Nanobody variants against a gammaproteobacterial S24 family peptidase

Target, the S24 family peptidase: MPPEDELPLDLKELIEKETTGSCGEAELFALQVLDDSMEPEFAKGCIIVIDPTGIIRNGSFVLAQLDDGELIFRQLLVQEDRYYLKPMRSRYETIEIPDLDRIKGVIVQRAGTRRSYHKHYD

Starting nanobody, numbered sequentially: QVQLVESGGGLVQPGRSLRLSCAASGYTNVKFPMAWYRQAPGKQRELVASIFINGSTNYADSVKGRFTISRDNGKNTVYLQMNSLKPEDTAVYYCNVEGFDYWGQGTQVTVSS

Predicted complex (target, then binder):
């Protein structure tokens, strides 16, 4: 575990909030968004917190595995019993996946340099 | 497929240096924190150093001041600079993507006179 005072943003506060439920044993982890494909909801460079055991729903923001094994951050769209990984900017392509086993974790928080950017997702 | 390839290990005399590399691939639009672990024969795998997404680092007490973890901004590569090597640093060194159970094959470091 890196020293708490060296984490970007209020990451240690986010970790504390997620672990104060006393019953949760999920290991949450923070990733940084590297591109603009999920703007405006997720600004390039922002922090996302992922729960590998999170409940998957239509519209969930997810970390998913593609056919070639690459991991990608997208929004899950479920339509007519088919599953899609959707960007939020139209210049990026939507990708179909065969099933929900491809979902490796659900985004449960968004964080930035200001508390007003922090958001929880269910 | 997520892949991690360690390199740079070898046999060196005490007091010498080695630089380990971990090439990570299989990520498109997210950056992960990464870590180096090591495992000596008959011992449990232990954390050596980690580098977080903001560039902050953490080190095991046994390597502080001697080892430096870093990341290449232009590549998906993480390094471990190992200075002032001691016989107790002898181990297989692994890199790992924090939050997932992805490990490389490891690279052997042997420090012996």
């Amino acid at each position: 575990m890196p020293p708490e005072d060296e984490l970007p943003l209020d990451l240690k506060e986010l970790i504390e909030k997620e672990t104060t439920g006393s019953c949760g044993e999920a290991e949450l982890f923070a990733l940084q968004v590297l591109d603009d494909s999920m703007e405006p909801e997720f600004a390039k460079g922002c922090i996302i917190v992922i729960d590998p055991t999170g409940i998957i729903r239509n519209g969930s923001f997810v970390l998913a595995q593609l056919d070639d094994g690459e991991l990608i951050f997208r929004q899950l769209l479920v339509q007519e019993d088919r599953y899609y990984l959707k960007p939020m900017r139209s210049r990026y392509e939507t990708i179909e996946i065969p099933d929900l086993d491809r979902i490796k974790g659900v985004i449960v928080q968004r964080a930035g340099t200001r508390r007003s950017y922090h958001k929880h997702y269910d | 497929q997520v892949q991690l390839v360690e390199s740079g290990g070898g046999l060196v005399q005490p007091g010498r240096s080695l630089r380990l590399s971990c090439a990570a691939s299989g990520y498109t639009n997210v950056k992960f924190p990464m870590a180096w672990y090591r495992q000596a024969p008959g011992k449990q795998r232990e954390l050596v150093a980690s580098i977080f997404i903001n560039g902050s680092t953490n080190y095991a007490d046994s390597v502080k001041g001697r080892f430096t973890i870093s990341r290449d901004n232009g590549k998906n590569t993480v390094y471990l600079q190992m200075n002032s090597l001691k016989p107790e640093d002898t181990a297989v060194y692994y890199c790992n993507v924090e939050g997932f159970d992805y490990w490389g094959q490891g690279t052997q470091v042997t420090v012996s006179s």

All structures and binding effects described here were computed, and none was tested by experiment.

1. Variant T28I, assessed against the target, gave a predicted loss in affinity relative to the starting baseline. In CDR1, Thr28 had packed against target Glu70 and hydrogen-bonded to the backbone of target Leu71. Isoleucine lacks a hydroxyl, which may have mattered beside that backbone, but the variant could not be placed reliably.

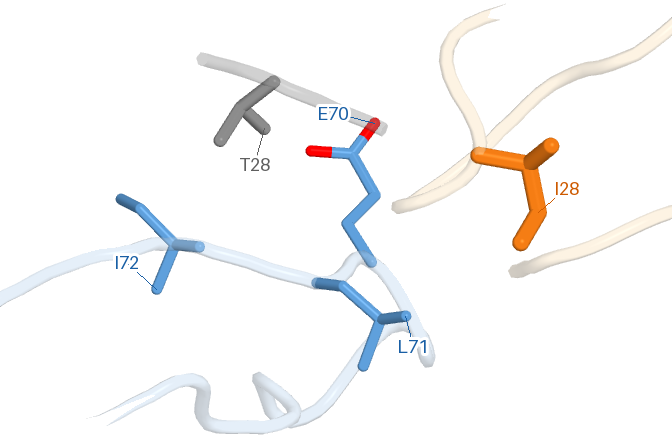
T28I laid onto the earlier pose, with the old side chain gray, the new one orange and target Glu70, Leu71 and Ile72 blue. The close-ups each come from a single predicted structure, whose polar contacts are dashed; the description keeps to bonds found in a majority of the models.

2. The V30A/F52Y variant's affinity was estimated to be far below the baseline's. Val30 in CDR1 had rested on target Leu31 and Phe73, whereas Phe52 in CDR2 only grazed target Leu11. No dependable complex emerged. Shrinking valine plausibly removed hydrophobic packing, although the swaps were not tested separately.

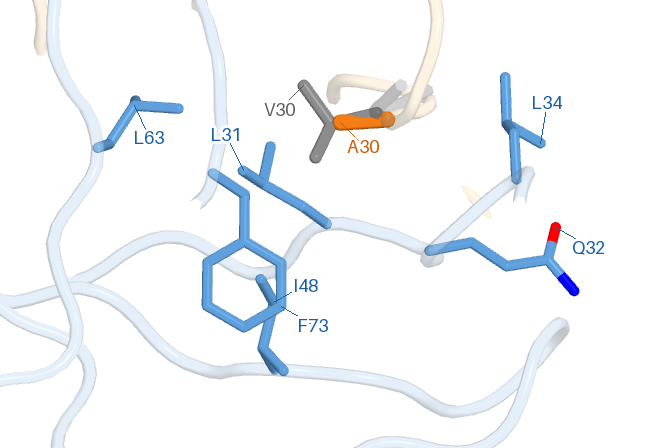
V30A near target Leu31, Leu63 and Phe73.

3. In the P33Y/S56K variant, predicted recognition of the target was poorer. Pro33 in CDR1 had only brushed target Ala30 and Leu31, and Ser56 in CDR2 had no stable partner. These sparse contacts did not explain the loss, and the new binding geometry was uncertain.

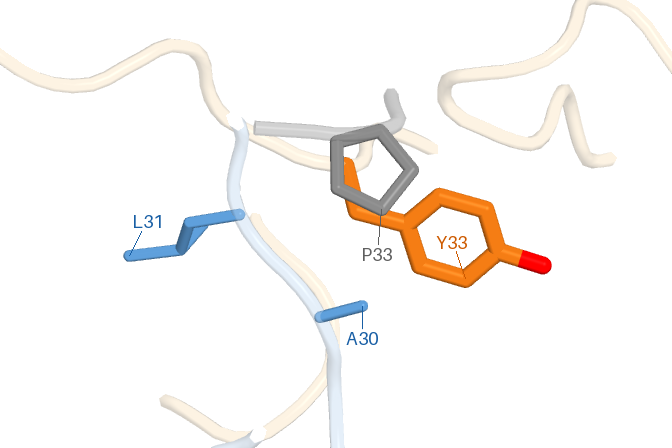
P33Y beside target Ala30 and Leu31.

4. According to the model, T28K/G99I likely diminished binding greatly. Lysine replaced the threonine that bonded to target Leu71, and a branched side chain replaced CDR3's Gly99, which had skimmed target Phe29. Without a trustworthy pose, neither swap could be singled out.

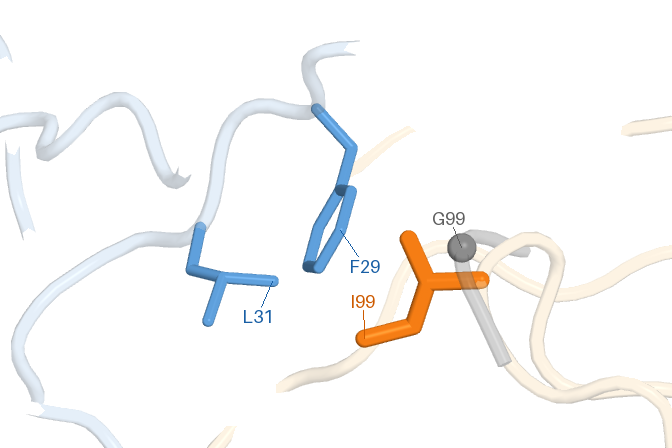
G99I laid onto the earlier pose, near target Phe29 and Leu31.

5. Checked in silico, T28S/N29S/F32Y looked like a major downgrade, and its placement was unresolved. Besides Thr28, it altered two well-connected CDR1 residues. Asn29 had hydrogen-bonded to target Asp35, Ser37 and the backbones of Leu34 and Phe73, while Phe32 lay against target Leu31 and Leu71. Serine was perhaps too short to sustain the asparagine's network.

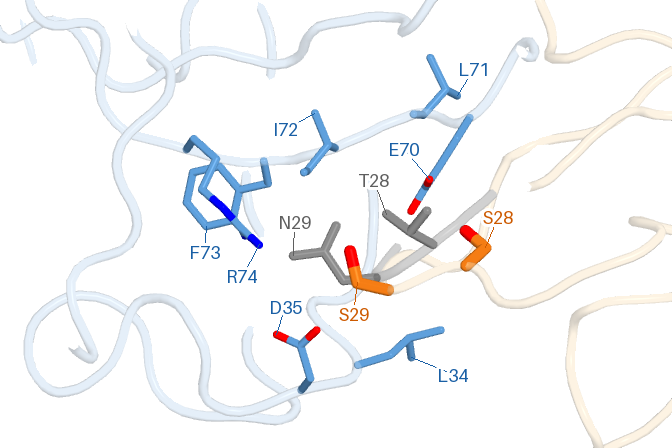
N29S and T28S near target Leu34, Asp35, Leu71 and Phe73.

6. Variant N54W gave a predicted gain in affinity. In CDR2, Asn54 had packed only on target Pro8. Tryptophan spread across target Leu7, Lys12, Ile15, Glu16 and Ala30 and hydrogen-bonded to Glu16. Its broad ring and NH donor apparently suited this partly helical patch of nonpolar and charged groups. Binder Phe52 and Ser56 also engaged target Glu16, and binder Tyr102 bonded to target Gln65. This variant became the baseline.

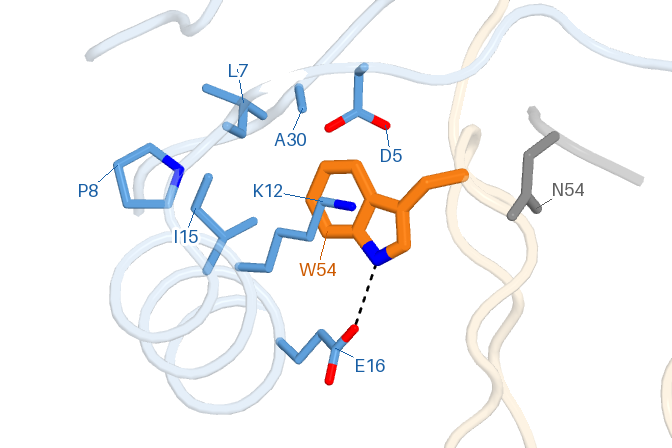
N54W among target Leu7, Lys12, Ile15, Glu16 and Ala30.

7. The T28N/F32V/F100L variant's affinity was estimated to exceed the baseline's. Asn28 kept the backbone pairing with target Leu71 and packed on Ile72 instead of Glu70. Val32 retained target Leu31 but released Leu71. In CDR3, Leu100 lay on target Phe29 and Leu63, where phenylalanine had met Leu63 and Lys104. Although binder Val30 lost target Phe73, smaller hydrophobic residues seemed adequate here. All three swaps were kept, their separate contributions unknown.

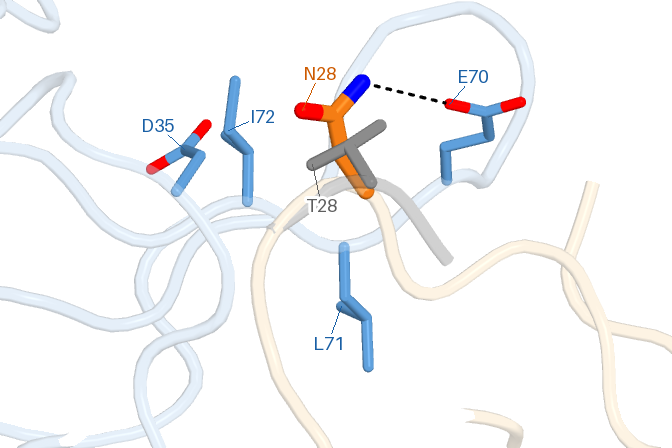
T28N beside target Glu70, Leu71 and Ile72.

8. In the K31L/Y102H variant, predicted recognition was much better. Like the lysine before it in CDR1, binder Leu31 paired with the backbone of target Gln32 and packed on Leu34, but it also packed on Gln32. An uncharged, nonpolar side chain may have fitted this strand better. In CDR3, His102 gave up tyrosine's bond to target Gln65 and most contact with Leu71, and some CDR2 contacts with target Leu7 and Glu16 lapsed. Both swaps entered the baseline and shared the credit.

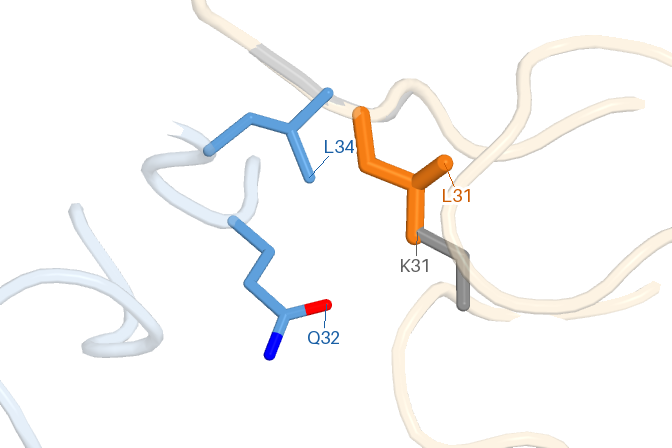
K31L against target Gln32 and Leu34.

9. The model suggested that N29S/L31I greatly diminished binding. Ile31 reproduced leucine's contacts. Ser29 still bonded to target Leu34 and Asp35 and gained a bond to Glu70, but lost Ser37 and Phe73. The nanobody shifted, breaking the backbone pairing of its Gly26 with target Leu71. The shortened residue 29 was the likelier cause.

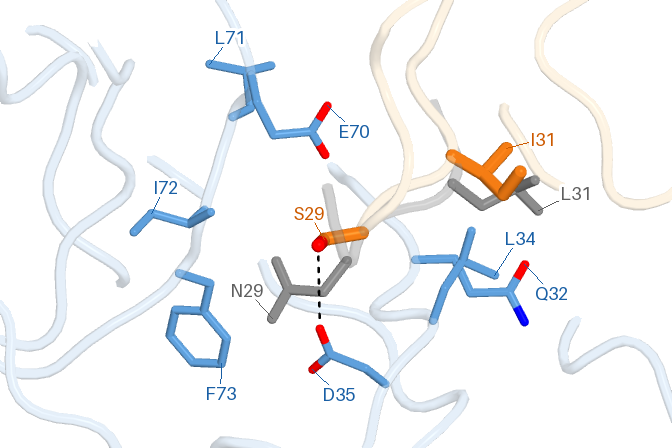
N29S and L31I near target Gln32, Leu34, Asp35 and Phe73.

10. Evaluated computationally, N29L/L31Q looked like a severe downgrade. Leucine resembles asparagine in size but has no side-chain hydrogen-bonding groups, and Leu29 lost the whole network, merely grazing target Ala30 and Leu31. Binder Gln31 paired with the backbone of target Ala30 instead of Gln32. The displaced nanobody also lost backbone bonds to target Asp68 and Leu71, suggesting that the original residues helped hold CDR1 in register.

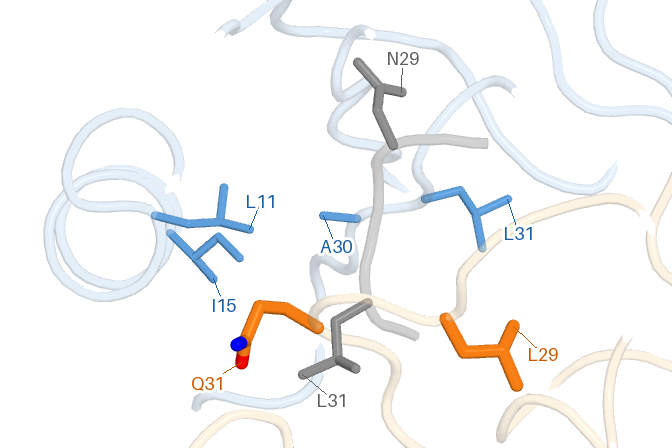
N29L and L31Q near target Ile15, Ala30 and Leu31, with the old binder laid onto the new pose.

11. Variant L31M/G99R brought a predicted gain in affinity. Met31 preserved leucine's contacts with target Gln32 and Leu34. Where glycine had scarcely reached target Phe29, Arg99 packed on Glu27 and Phe29 and hydrogen-bonded to the backbones of Glu27 and Leu28. A long, positive side chain plausibly suited this acidic loop, though its effect was not isolated. Binder Val2 lost its packing on target Leu71. Both swaps were carried forward.

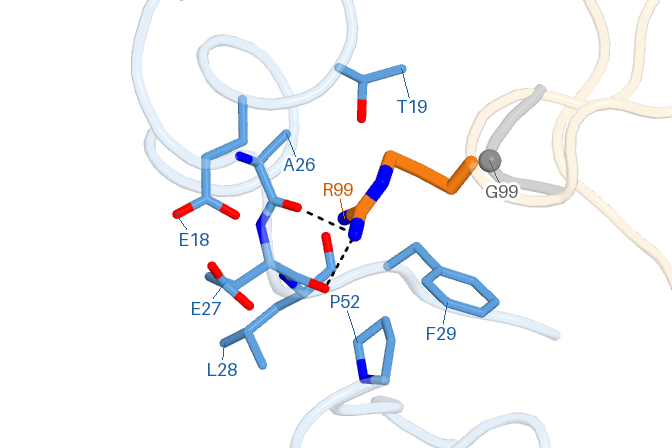
G99R beside target Glu27, Leu28 and Phe29.

12. The M31Y/E98D variant's affinity was estimated to be far lower than the baseline's. Tyr31 kept the backbone bond to target Gln32 and the contact with Leu34, but no longer packed on Gln32. In CDR3, Glu98 had rested on target Thr19, a contact the shorter aspartate did not maintain. Either a rigid ring or reduced reach could have contributed.

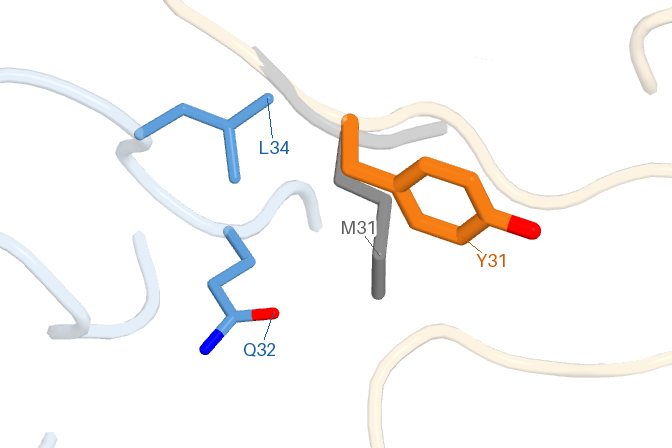
M31Y beside target Gln32 and Leu34.

13. In the G26R/W54N/S56V variant, modeled recognition was poorer. Arg26 in CDR1 retained the pairing with target Leu71, bonded to the backbone of Asp68 and packed on Glu70. Val56 replaced serine's hydrogen bond to target Glu16 with packing. Tryptophan had regained its full contacts in the baseline; Asn54 kept only target Ile15 and the bond to Glu16. This agreed with the earlier N54W result and pointed to the ring's broad coverage.

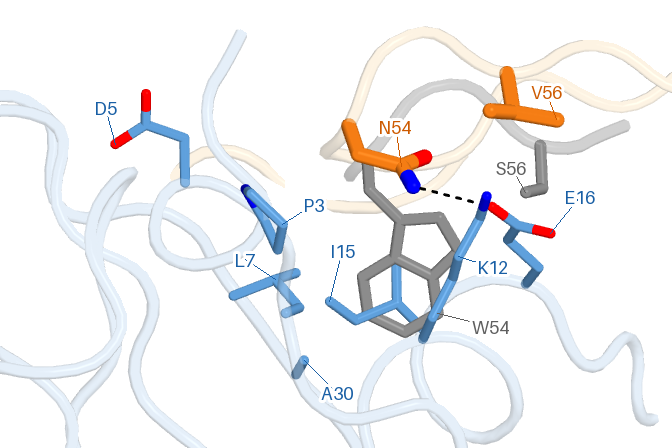
W54N and S56V near target Leu7, Lys12, Ile15 and Glu16.

14. By the model's estimate, V30P/F52L likely weakened binding sharply. Val30 had packed on target Leu31, and Phe52 by then covered target Ile15, Glu16 and Thr19. No reliable arrangement was found. Proline restricts the backbone and may have distorted a stretch of CDR1 whose neighboring residues paired with the target's main chain.

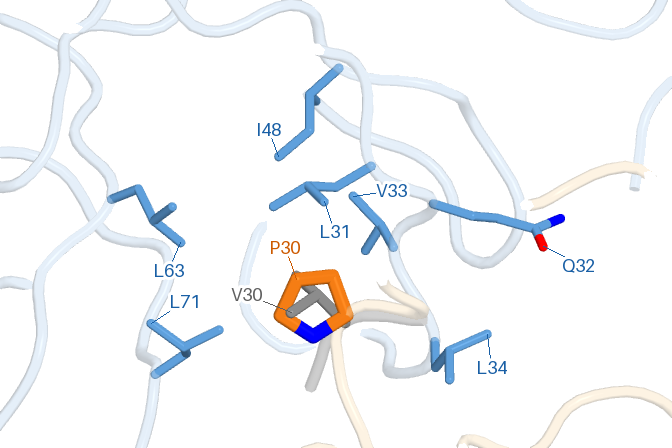
V30P near target Leu31, Gln32 and Leu34.

15. Tested in silico, I53Y/G55S/R99K looked like a downgrade. In CDR2, Tyr53 kept isoleucine's packing on target Ala30, Leu31, Gln32 and Ile47 and added a bond to the Ala30 backbone. Ser55, like glycine, found no steady partner, and binder Trp54 exchanged target Lys12 for Ile47 and Gly112. Lys99 retained only target Phe29, so positive charge alone did not reproduce arginine's contacts. The cause of the loss remained ambiguous.

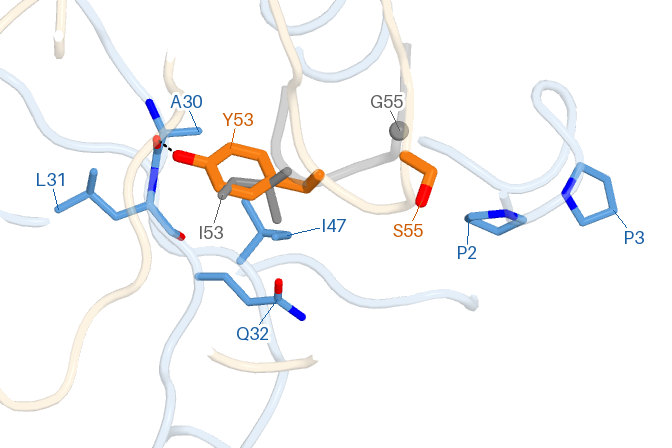
I53Y and G55S near target Ala30, Leu31, Gln32 and Ile47.

16. Variant F52Q/R99H showed essentially no change in predicted affinity, and the baseline stood. Gln52 lost phenylalanine's contacts with the target helix. His99 packed on target Glu27 and Phe29 without arginine's hydrogen bonds. Those bonds and the Phe52 ring therefore seemed dispensable, which cast more suspicion on position 30 in variants 2 and 14.

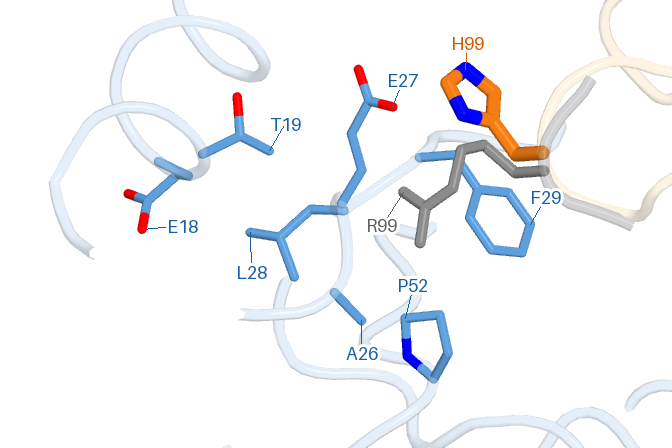
R99H beside target Glu27, Leu28 and Phe29.

The best design was variant 11, carrying T28N, K31M, F32V, N54W, G99R, F100L and Y102H. Its interface was modeled with confidence, and its predicted binding was far better than that of the starting nanobody.

Final sequence: QVQLVESGGGLVQPGRSLRLSCAASGYNNVMVPMAWYRQAPGKQRELVASIFIWGSTNYADSVKGRFTISRDNGKNTVYLQMNSLKPEDTAVYYCNVERLDHWGQGTQVTVSS

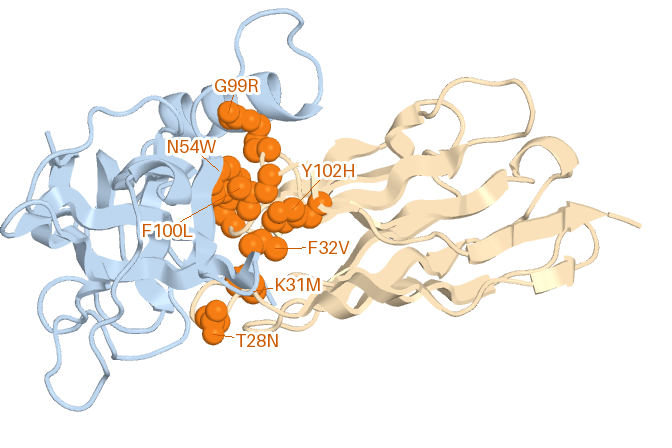
The final complex, with the target pale blue, the binder pale orange and the changed side chains as orange spheres.

The predictions favored a CDR1 held to the target's main chain, with binder Gly26, Asn29 and residue 31 pairing with target Leu71, Leu34 and Gln32, respectively. Binder position 29 appeared to need asparagine's polar network, position 28 suited a compact polar residue, and position 31 suited leucine or methionine. Binder Val30, Val32, Ile53 and Leu100 supplied nonpolar packing around target Phe29, Leu31, Ile47 and Leu63.

The clearest single preference was for binder Trp54 against target Ile15, Glu16 and their neighbors. Binder position 99 accepted arginine or histidine against target Glu27 and Phe29, and position 52 appeared tolerant. The predictions discouraged isoleucine at 28 and a return to asparagine at 54. With less certainty, because the swaps came in groups, they also disfavored replacing Asn29 or Val30, placing tyrosine at 31 and shortening Glu98.